Scientist: How does a small helical binder cover a greasy patch that is bordered by acidic side chains? That is the problem posed by this site on a YbjN domain-containing protein from Corynebacterium.

The target sequence is: MSQDSNQNQNASASSDPFDILSGSPLATVGRDRVLSVLNGAELDMAATAHPEDATTAVARLNDLDWVITVEEGLVRIESVLSTQLDADMLPIFHVLCNEFNSGAFDGRALVGLVEDEVELRGDACFVTTAGLNEDQLFHALNLGIINAQEALLSVLDAFNAAARELASDVDGTESD

The starting minibinder, 78 residues long, is: SKNYTEAQKEEIIQGVFRERFARMQVVAAEMRAQGASPELIKFLHAVTKVLMKNPLRKLGLSEEDVKAINRLFRKKAN

Predicted structure:
Amino acid sequence: MSQDSNQNQNASASSDPFDILSGSPLATVGRDRVLSVLNGAELDMAATAHPEDATTAVARLNDLDWVITVEEGLVRIESVLSTQLDADMLPIFHVLCNEFNSGAFDGRALVGLVEDEVELRGDACFVTTAGLNEDQLFHALNLGIINAQEALLSVLDAFNAAARELASDVDGTESD
Amino acid sequence: SKNYTEAQKEEIIQGVFRERFARMQVVAAEMRAQGASPELIKFLHAVTKVLMKNPLRKLGLSEEDVKAINRLFRKKAN
Repeated sequence: MSQDSNQNQNASASSDPFDILSGSPLATVGRDRVLSVLNGAELDMAATAHPEDATTAVARLNDLDWVITVEEGLVRIESVLSTQLDADMLPIFHVLCNEFNSGAFDGRALVGLVEDEVELRGDACFVTTAGLNEDQLFHALNLGIINAQEALLSVLDAFNAAARELASDVDGTESD
Repeated sequence: SKNYTEAQKEEIIQGVFRERFARMQVVAAEMRAQGASPELIKFLHAVTKVLMKNPLRKLGLSEEDVKAINRLFRKKAN
């Protein structure tokens, strides 16, 4: 009779205090674990392993492409949108991304050209050097997806709002 | 974060808006000097108006502070 506790509240939790206190042990974060969480019922991204890059998973969701890269000690999550807008609009997107990025620590907005059309990206990452348990990995992936999507959509929303502002002002206000 | 008083948060926010406006004026001058089309310059002015009304993200503030500020400034213009 080990210790008289009534019912070993230990759901085996007391066998190894370090592991038990964390809920489940920390483990290395590899692409297979990332794919399993991305495709779980909560996120349900239908992500697939990249066929030629062993570090990368890809998905298509909410009219965005997603690229999740599992690097040594780091996971990076990117949302990607081909805007189909001409390269002439690139300076406008640089302004919007710079303004978004100057404001906060989480999430980054990036812009570039693919085949002379503007491609917009949202980017977030988290550290995995010490490993993560399952709950930590889920929350980090979920937050990273939210932050990468919000960065992209905030820039896109501001662009669309500017287009609407320009259209509503065409009729007559003073020009600058 | 919670190290900022409400007055300090407001001062930080107003400073961000002043810096943003100044950056937009510099960008506009640079684009004009590079020969940007009148249509592109008008678009930049529309961007400036949007950014003065609808902050995209706040420097160094907690997520709760960002949400609260966004509710004050974000409109249902979308």

Colleague: Every structure and binding effect we discuss is a prediction, not a measurement. At the start, the binder's second helix lays Phe43, Leu44 and Val47 against a patch that includes the target's Ile92, Val95, Leu96 and Ala162. Binder arginines pair with the target's Glu99, and lysines with its Glu165 and Asp169. Throughout, residues numbered 88 or higher are the target's, and the rest are the binder's. Each mutant is compared with its parent, the best design so far.

Scientist: What happens with tyrosine in place of Arg20 and isoleucine in place of Leu44?

Colleague: Computed binding goes up sharply, and this mutant becomes the parent. On the first helix, Tyr20 still lies against Glu99 but trades a salt bridge for a hydrogen bond. Ile44 touches Ile92 and Val95, as leucine does. The binder also shifts, and Met24 leaves Val95 and Glu99. A better overall fit may be responsible, but neither substitution can be credited alone.

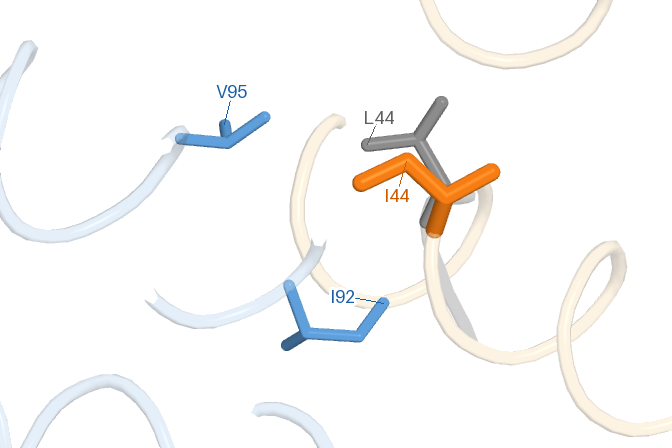
Isoleucine (orange) in place of Leu44 (gray), with the target's Ile92 and Val95 in blue. These views use one predicted model apiece and draw its polar contacts as dashes; the text goes by what most predictions agree on, which may be fewer bonds.

Scientist: And phenylalanine in place of Leu51?

Colleague: That is computed to be strongly unfavorable. Either side chain reaches from the second helix to Leu96 and Glu99, but the mutant loses the salt bridge from Lys49 to Glu165. The ring may be too bulky to sit there without disturbing the helix.

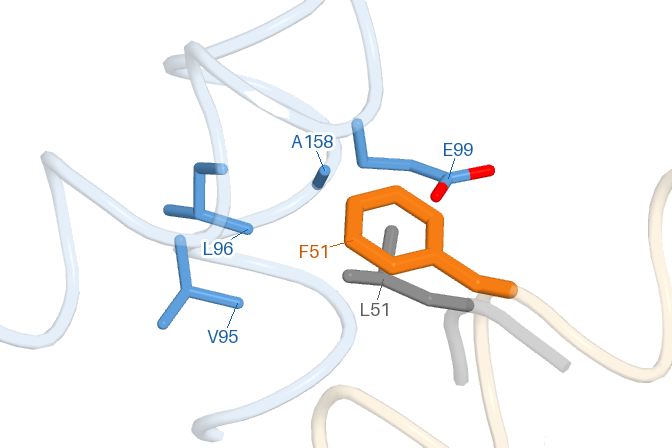
Phenylalanine in place of Leu51, near the target's Val95, Leu96, Glu99 and Ala158.

Scientist: What about glycine in place of Arg74?

Colleague: It is predicted to diminish binding greatly. The third helix loses its salt bridge to Glu174, in a target loop. Glycine also tends to destabilize helices, which may matter more than the missing charge.

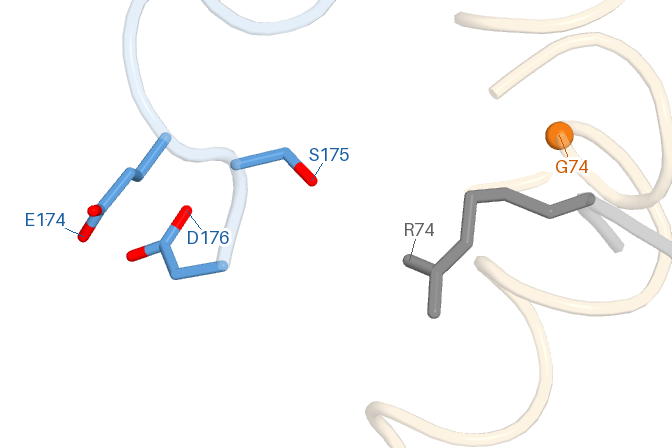
Glycine in place of Arg74, with the target's Glu174, Ser175 and Asp176.

Scientist: Leucine in place of Met31, with arginine in place of Lys49?

Colleague: Computed binding is about the same, so the parent stays. Leu31, on the first helix, keeps methionine's contact with Pro91. Arg49, on the second, keeps the salt bridges to Glu165 and Asp169. Some packing disappears, including that of Ile44 against Val95, but both substitutions preserve the local chemistry.

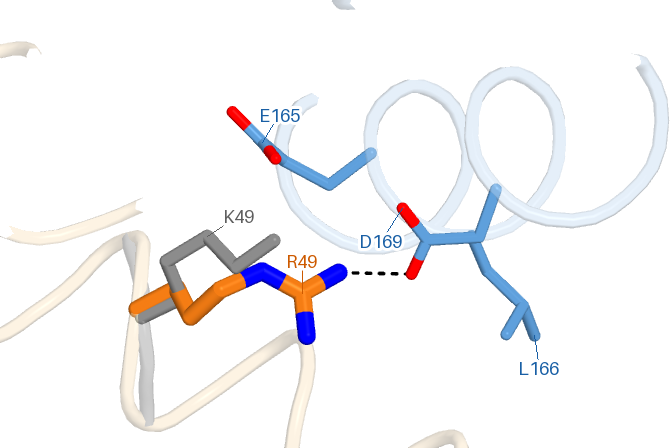
Arginine in place of Lys49, beside the target's Glu165, Leu166 and Asp169.

Scientist: How about glutamine in place of Tyr20 and glutamate in place of Lys75?

Colleague: The pair is computed to be roughly neutral and is not kept. Gln20 only grazes Glu99, and position 75, on the third helix, has no lasting target contact either way. Val50 gains Ala158, while other contacts lapse, including Lys49's salt bridge to Glu165. Tyrosine's hydrogen bond therefore seems dispensable here.

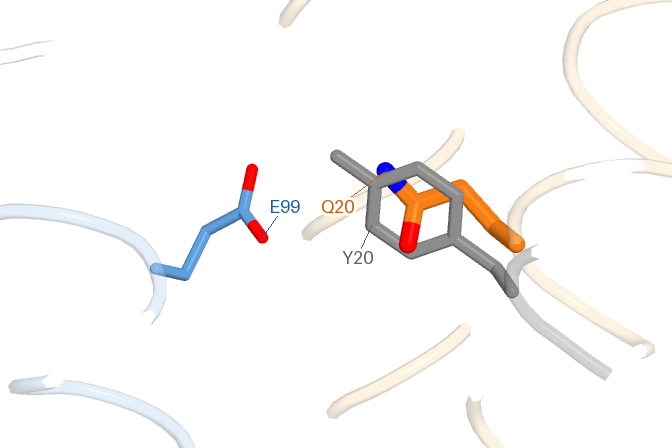
Glutamine in place of Tyr20, with the target's Glu99.

Scientist: What comes of methionine in place of Phe43 and tryptophan in place of Ile44?

Colleague: This mutant is expected to be a weaker binder. Phe43 spans Met89, Ile92, Phe159, Ala162, Ala163 and Leu166, whereas methionine misses Met89 and Leu166. Trp44 keeps Val95 but loses Ile92, and both Tyr20 and Arg23 let go of Glu99. Reduced coverage at 43 or excess bulk at 44 could be to blame.

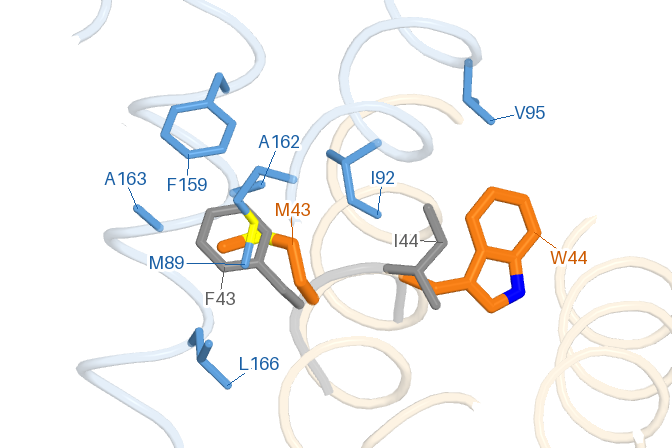
Methionine in place of Phe43 and tryptophan in place of Ile44, among target residues including Met89, Ile92, Val95 and Phe159.

Scientist: Glutamate in place of Lys42, and valine in place of Ile44?

Colleague: Computed binding goes down steeply, and no reliable bound arrangement emerges. In the parent's second helix, Lys42 brushes Leu166 and Ile44 rests on Ile92 and Val95. Negative charge near an acidic surface might hurt, as might a smaller hydrophobic group, but there are no trustworthy new contacts to judge by.

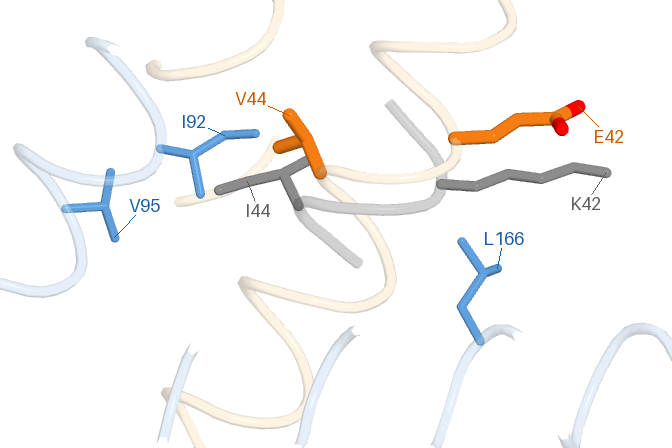
Valine in place of Ile44 and glutamate in place of Lys42, with the target's Ile92, Val95 and Leu166.

Scientist: What about leucine in place of Ile44 and valine in place of Ala77?

Colleague: Together they are predicted to boost binding, and both pass into the new parent. Position 44 returns to its starting leucine, now touching Ile92 without Val95. Position 77, on the third helix, makes no persistent target contact before or after. The contacts do not explain the gain.

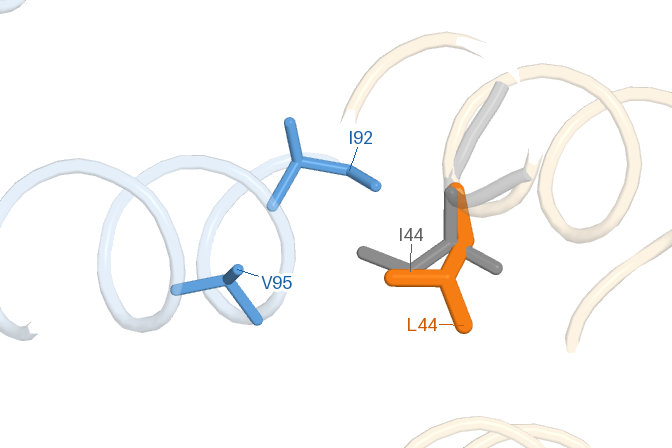
Leucine in place of Ile44, beside the target's Ile92 and Val95.

Scientist: And phenylalanine in place of Tyr4, with tyrosine in place of Gln14?

Colleague: A much weaker binder is expected. Neither position 4, in a loop, nor position 14, in the first helix, engages the target in either design, and Lys53 even gains a salt bridge to Glu165. The interface offers no explanation, though an effect on the binder's own fold is possible.

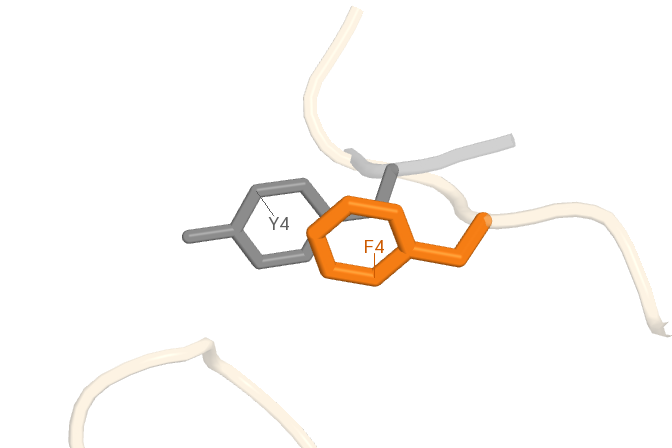
Phenylalanine in place of Tyr4, with no target residue near enough to show.

Scientist: How about alanine in place of Met31 and glycine in place of Leu40?

Colleague: That combination is computed to be highly unfavorable. Ala31 still meets Pro91, but where Leu40 covers Asp88, Met89 and Ile92, glycine scarcely reaches Ile92. Leu44 loses Ile92 too. Despite new contacts from Val50 and Lys53 to Glu165, this end of the patch is probably left poorly covered, and glycine may loosen the second helix.

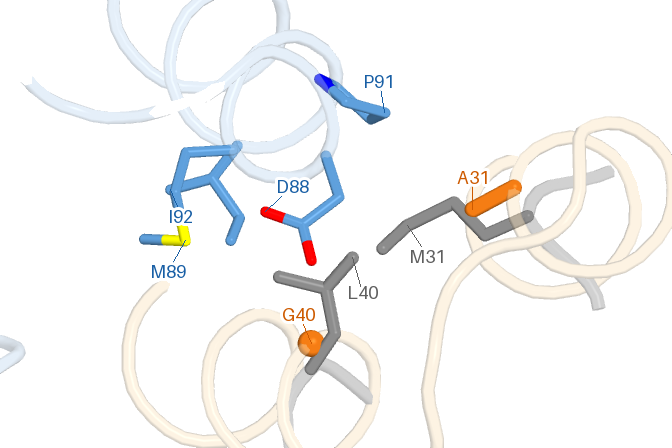
Glycine in place of Leu40 and alanine in place of Met31, with the target's Asp88, Met89, Pro91 and Ile92.

Scientist: Isoleucine in place of Ala46, and methionine in place of Val47?

Colleague: Computed binding goes down. Ile46 keeps Glu165 and Leu166 but loses Ala162, while Met47 adds Ile92 and Val95 to valine's Leu96 and Ala162. Val50 also leaves Ala162, and Asp169 pairs with Lys42 instead of Lys49. The larger side chains may prop the second helix away from the target, even as they reach new partners.

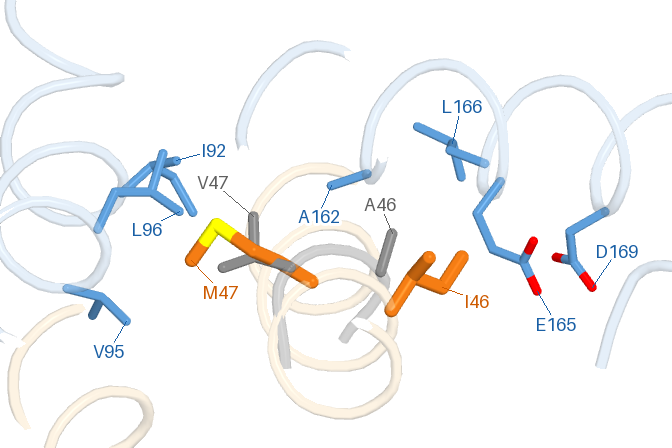
Methionine in place of Val47 and isoleucine in place of Ala46, near target residues including Ile92, Leu96, Ala162 and Leu166.

Scientist: What happens with lysine in place of Val47 and tryptophan in place of Val50?

Colleague: They are predicted to diminish binding severely, and the mutant cannot be placed on the target with confidence. In the parent, Val47 sits against Leu96 and Ala162, and Val50, a helical turn along, against Ala161 and Ala162. Such close, nonpolar quarters plausibly suit neither a buried charge nor a large ring.

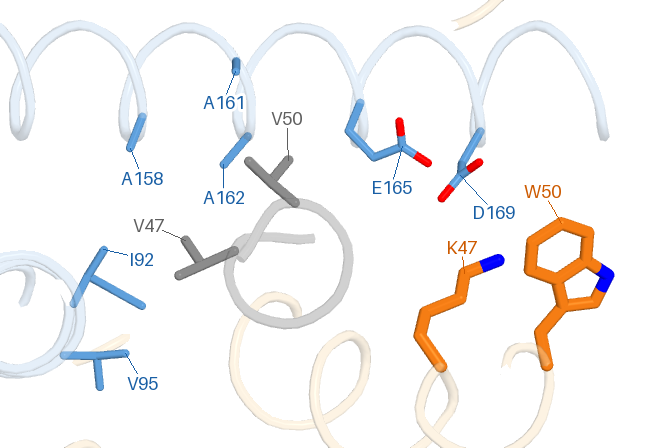
Lysine in place of Val47 and tryptophan in place of Val50, overlaid on the parent's pose near target residues including Val95, Ala161 and Ala162.

Scientist: And lysine in place of Pro55?

Colleague: This is computed to be favorable, and the mutant becomes the parent. Neither residue holds a target contact, but nearby Lys53 gains a salt bridge to Glu165. The benefit is presumably indirect: removing proline may relax this part of the second helix, and positive charge complements an acidic target.

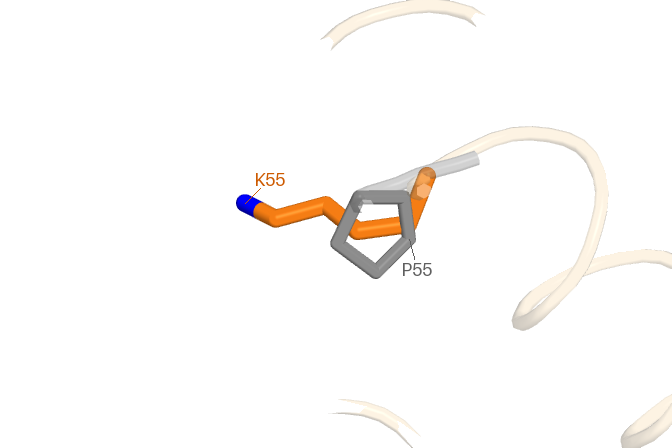
Lysine in place of Pro55, with no target residue close enough to appear.

Scientist: Aspartate in place of Asn70, with methionine in place of Phe73?

Colleague: Computed binding hardly moves, and the parent is retained. On the third helix, Asn70 only skims Glu165 and Glu174, while Asp70 puts a like charge near Glu165. Position 73 has no stable target contact either way. Any repulsion seems tolerable at this edge.

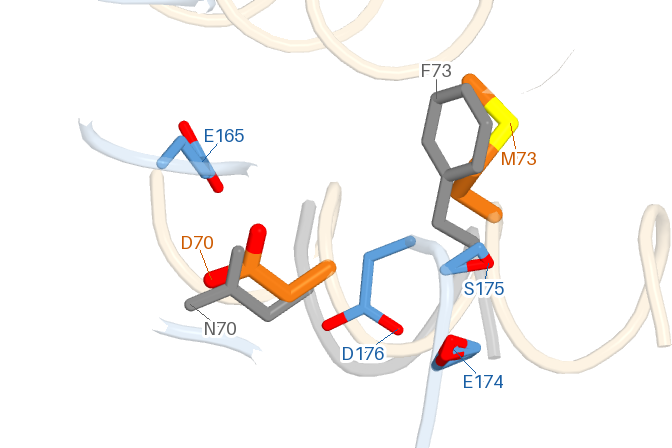
Aspartate in place of Asn70 and methionine in place of Phe73, with the target's Glu165, Glu174, Ser175 and Asp176.

Scientist: What about phenylalanine in place of Leu44 and arginine in place of Leu51?

Colleague: The mutant is expected to be a far weaker binder. Phe44 touches Val95 as well as Ile92. Arg51 keeps leucine's contact with Glu99, adds a salt bridge to it and reaches Val95. However, Tyr20 and Arg23 both lose Glu99. Arg51 may compete for that carboxylate, or the ring at 44 may displace the first helix, since the same contacts vanish in the Trp44 mutant.

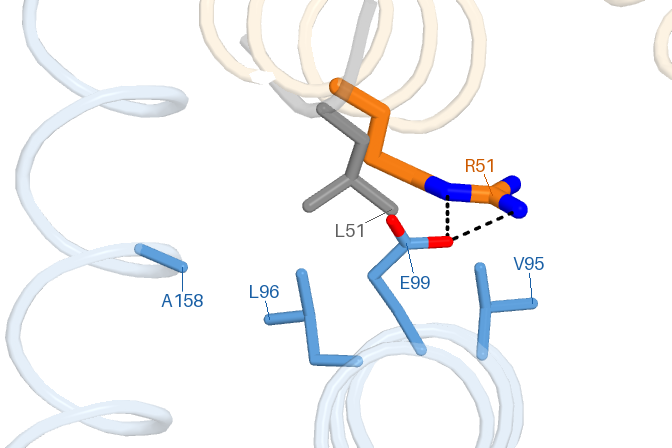
Arginine in place of Leu51, near the target's Val95, Leu96, Glu99 and Ala158.

Scientist: Tryptophan in place of Lys42, and valine in place of Leu44?

Colleague: The pair is predicted to diminish binding. Position 42 still just brushes Leu166, and position 44 still meets Ile92, so the contacts leave the decline unexplained. Both mutants with Val44 also lack Lys42, so those effects cannot be separated.

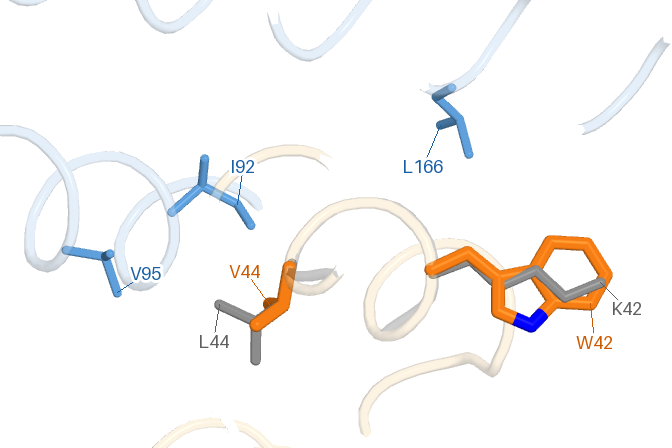
Tryptophan in place of Lys42 and valine in place of Leu44, with the target's Ile92, Val95 and Leu166.

Scientist: How about histidine in place of Asn70 and leucine in place of Arg74?

Colleague: Computed binding is essentially unchanged, and neither is kept. His70 settles against Thr173 and Glu174, where asparagine makes only glancing contact with the target. Arg74 has no lasting partner in this parent, and neither does leucine. That fits the idea that Gly74 hurts through the backbone, although His70 could be compensating.

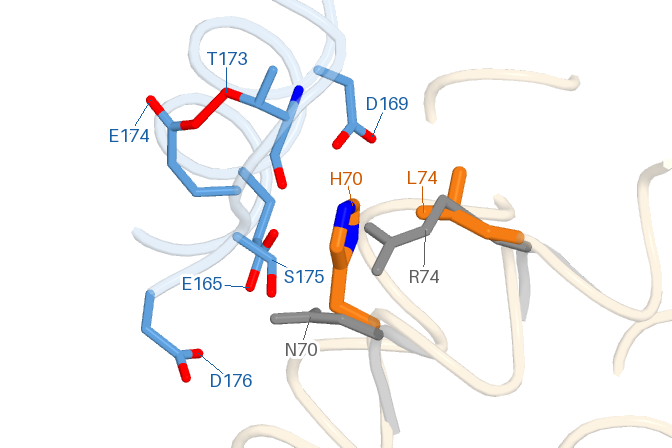
Histidine in place of Asn70 and leucine in place of Arg74, near target residues including Glu165, Thr173 and Glu174.

Scientist: Which design comes out best overall?

Colleague: The current parent, with tyrosine in place of Arg20, lysine in place of Pro55 and valine in place of Ala77. It is expected to be a much stronger binder than the start, and its interface is predicted with confidence. Of its substitutions, only Lys55 is assessed on its own.

Its sequence is: SKNYTEAQKEEIIQGVFREYFARMQVVAAEMRAQGASPELIKFLHAVTKVLMKNKLRKLGLSEEDVKAINRLFRKKVN

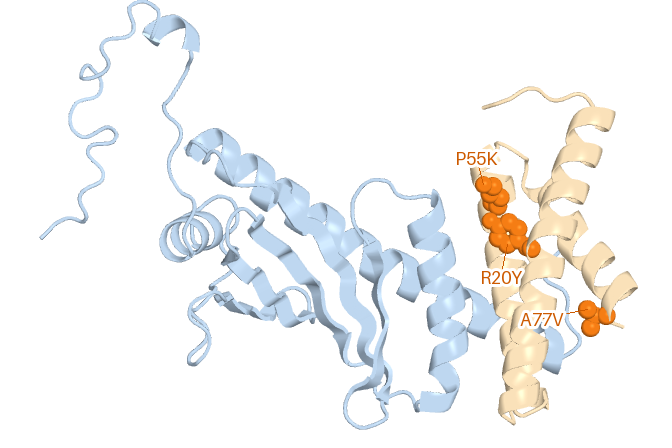
The whole final complex, with the target pale blue, the binder pale orange and side chains that differ from the start as orange spheres.

Scientist: So what does this target want from a binder?

Colleague: The predictions favor a closely fitted hydrophobic face on the second helix. That means leucines at 40 and 44 over Ile92, a broad aromatic Phe43, compact Ala46, Val47 and Val50 around Ala162, and leucine rather than phenylalanine at 51. From the first helix, Val27 and Met31 cover Val95 and Pro91.

Around that core, they favor partners for the acids: Arg23 and a neutral polar residue at 20 by Glu99, lysine or arginine at 49 for Asp169, and Lys53 for Glu165. Lysine is preferred to proline at 55.

They argue against glycine at 40 or 74, extra bulk or charge in the core, and substitutions that pull Arg23 off Glu99, though much of that evidence comes from paired changes. New contacts alone do not ensure better predicted binding, and positions away from the interface are not automatically safe to change.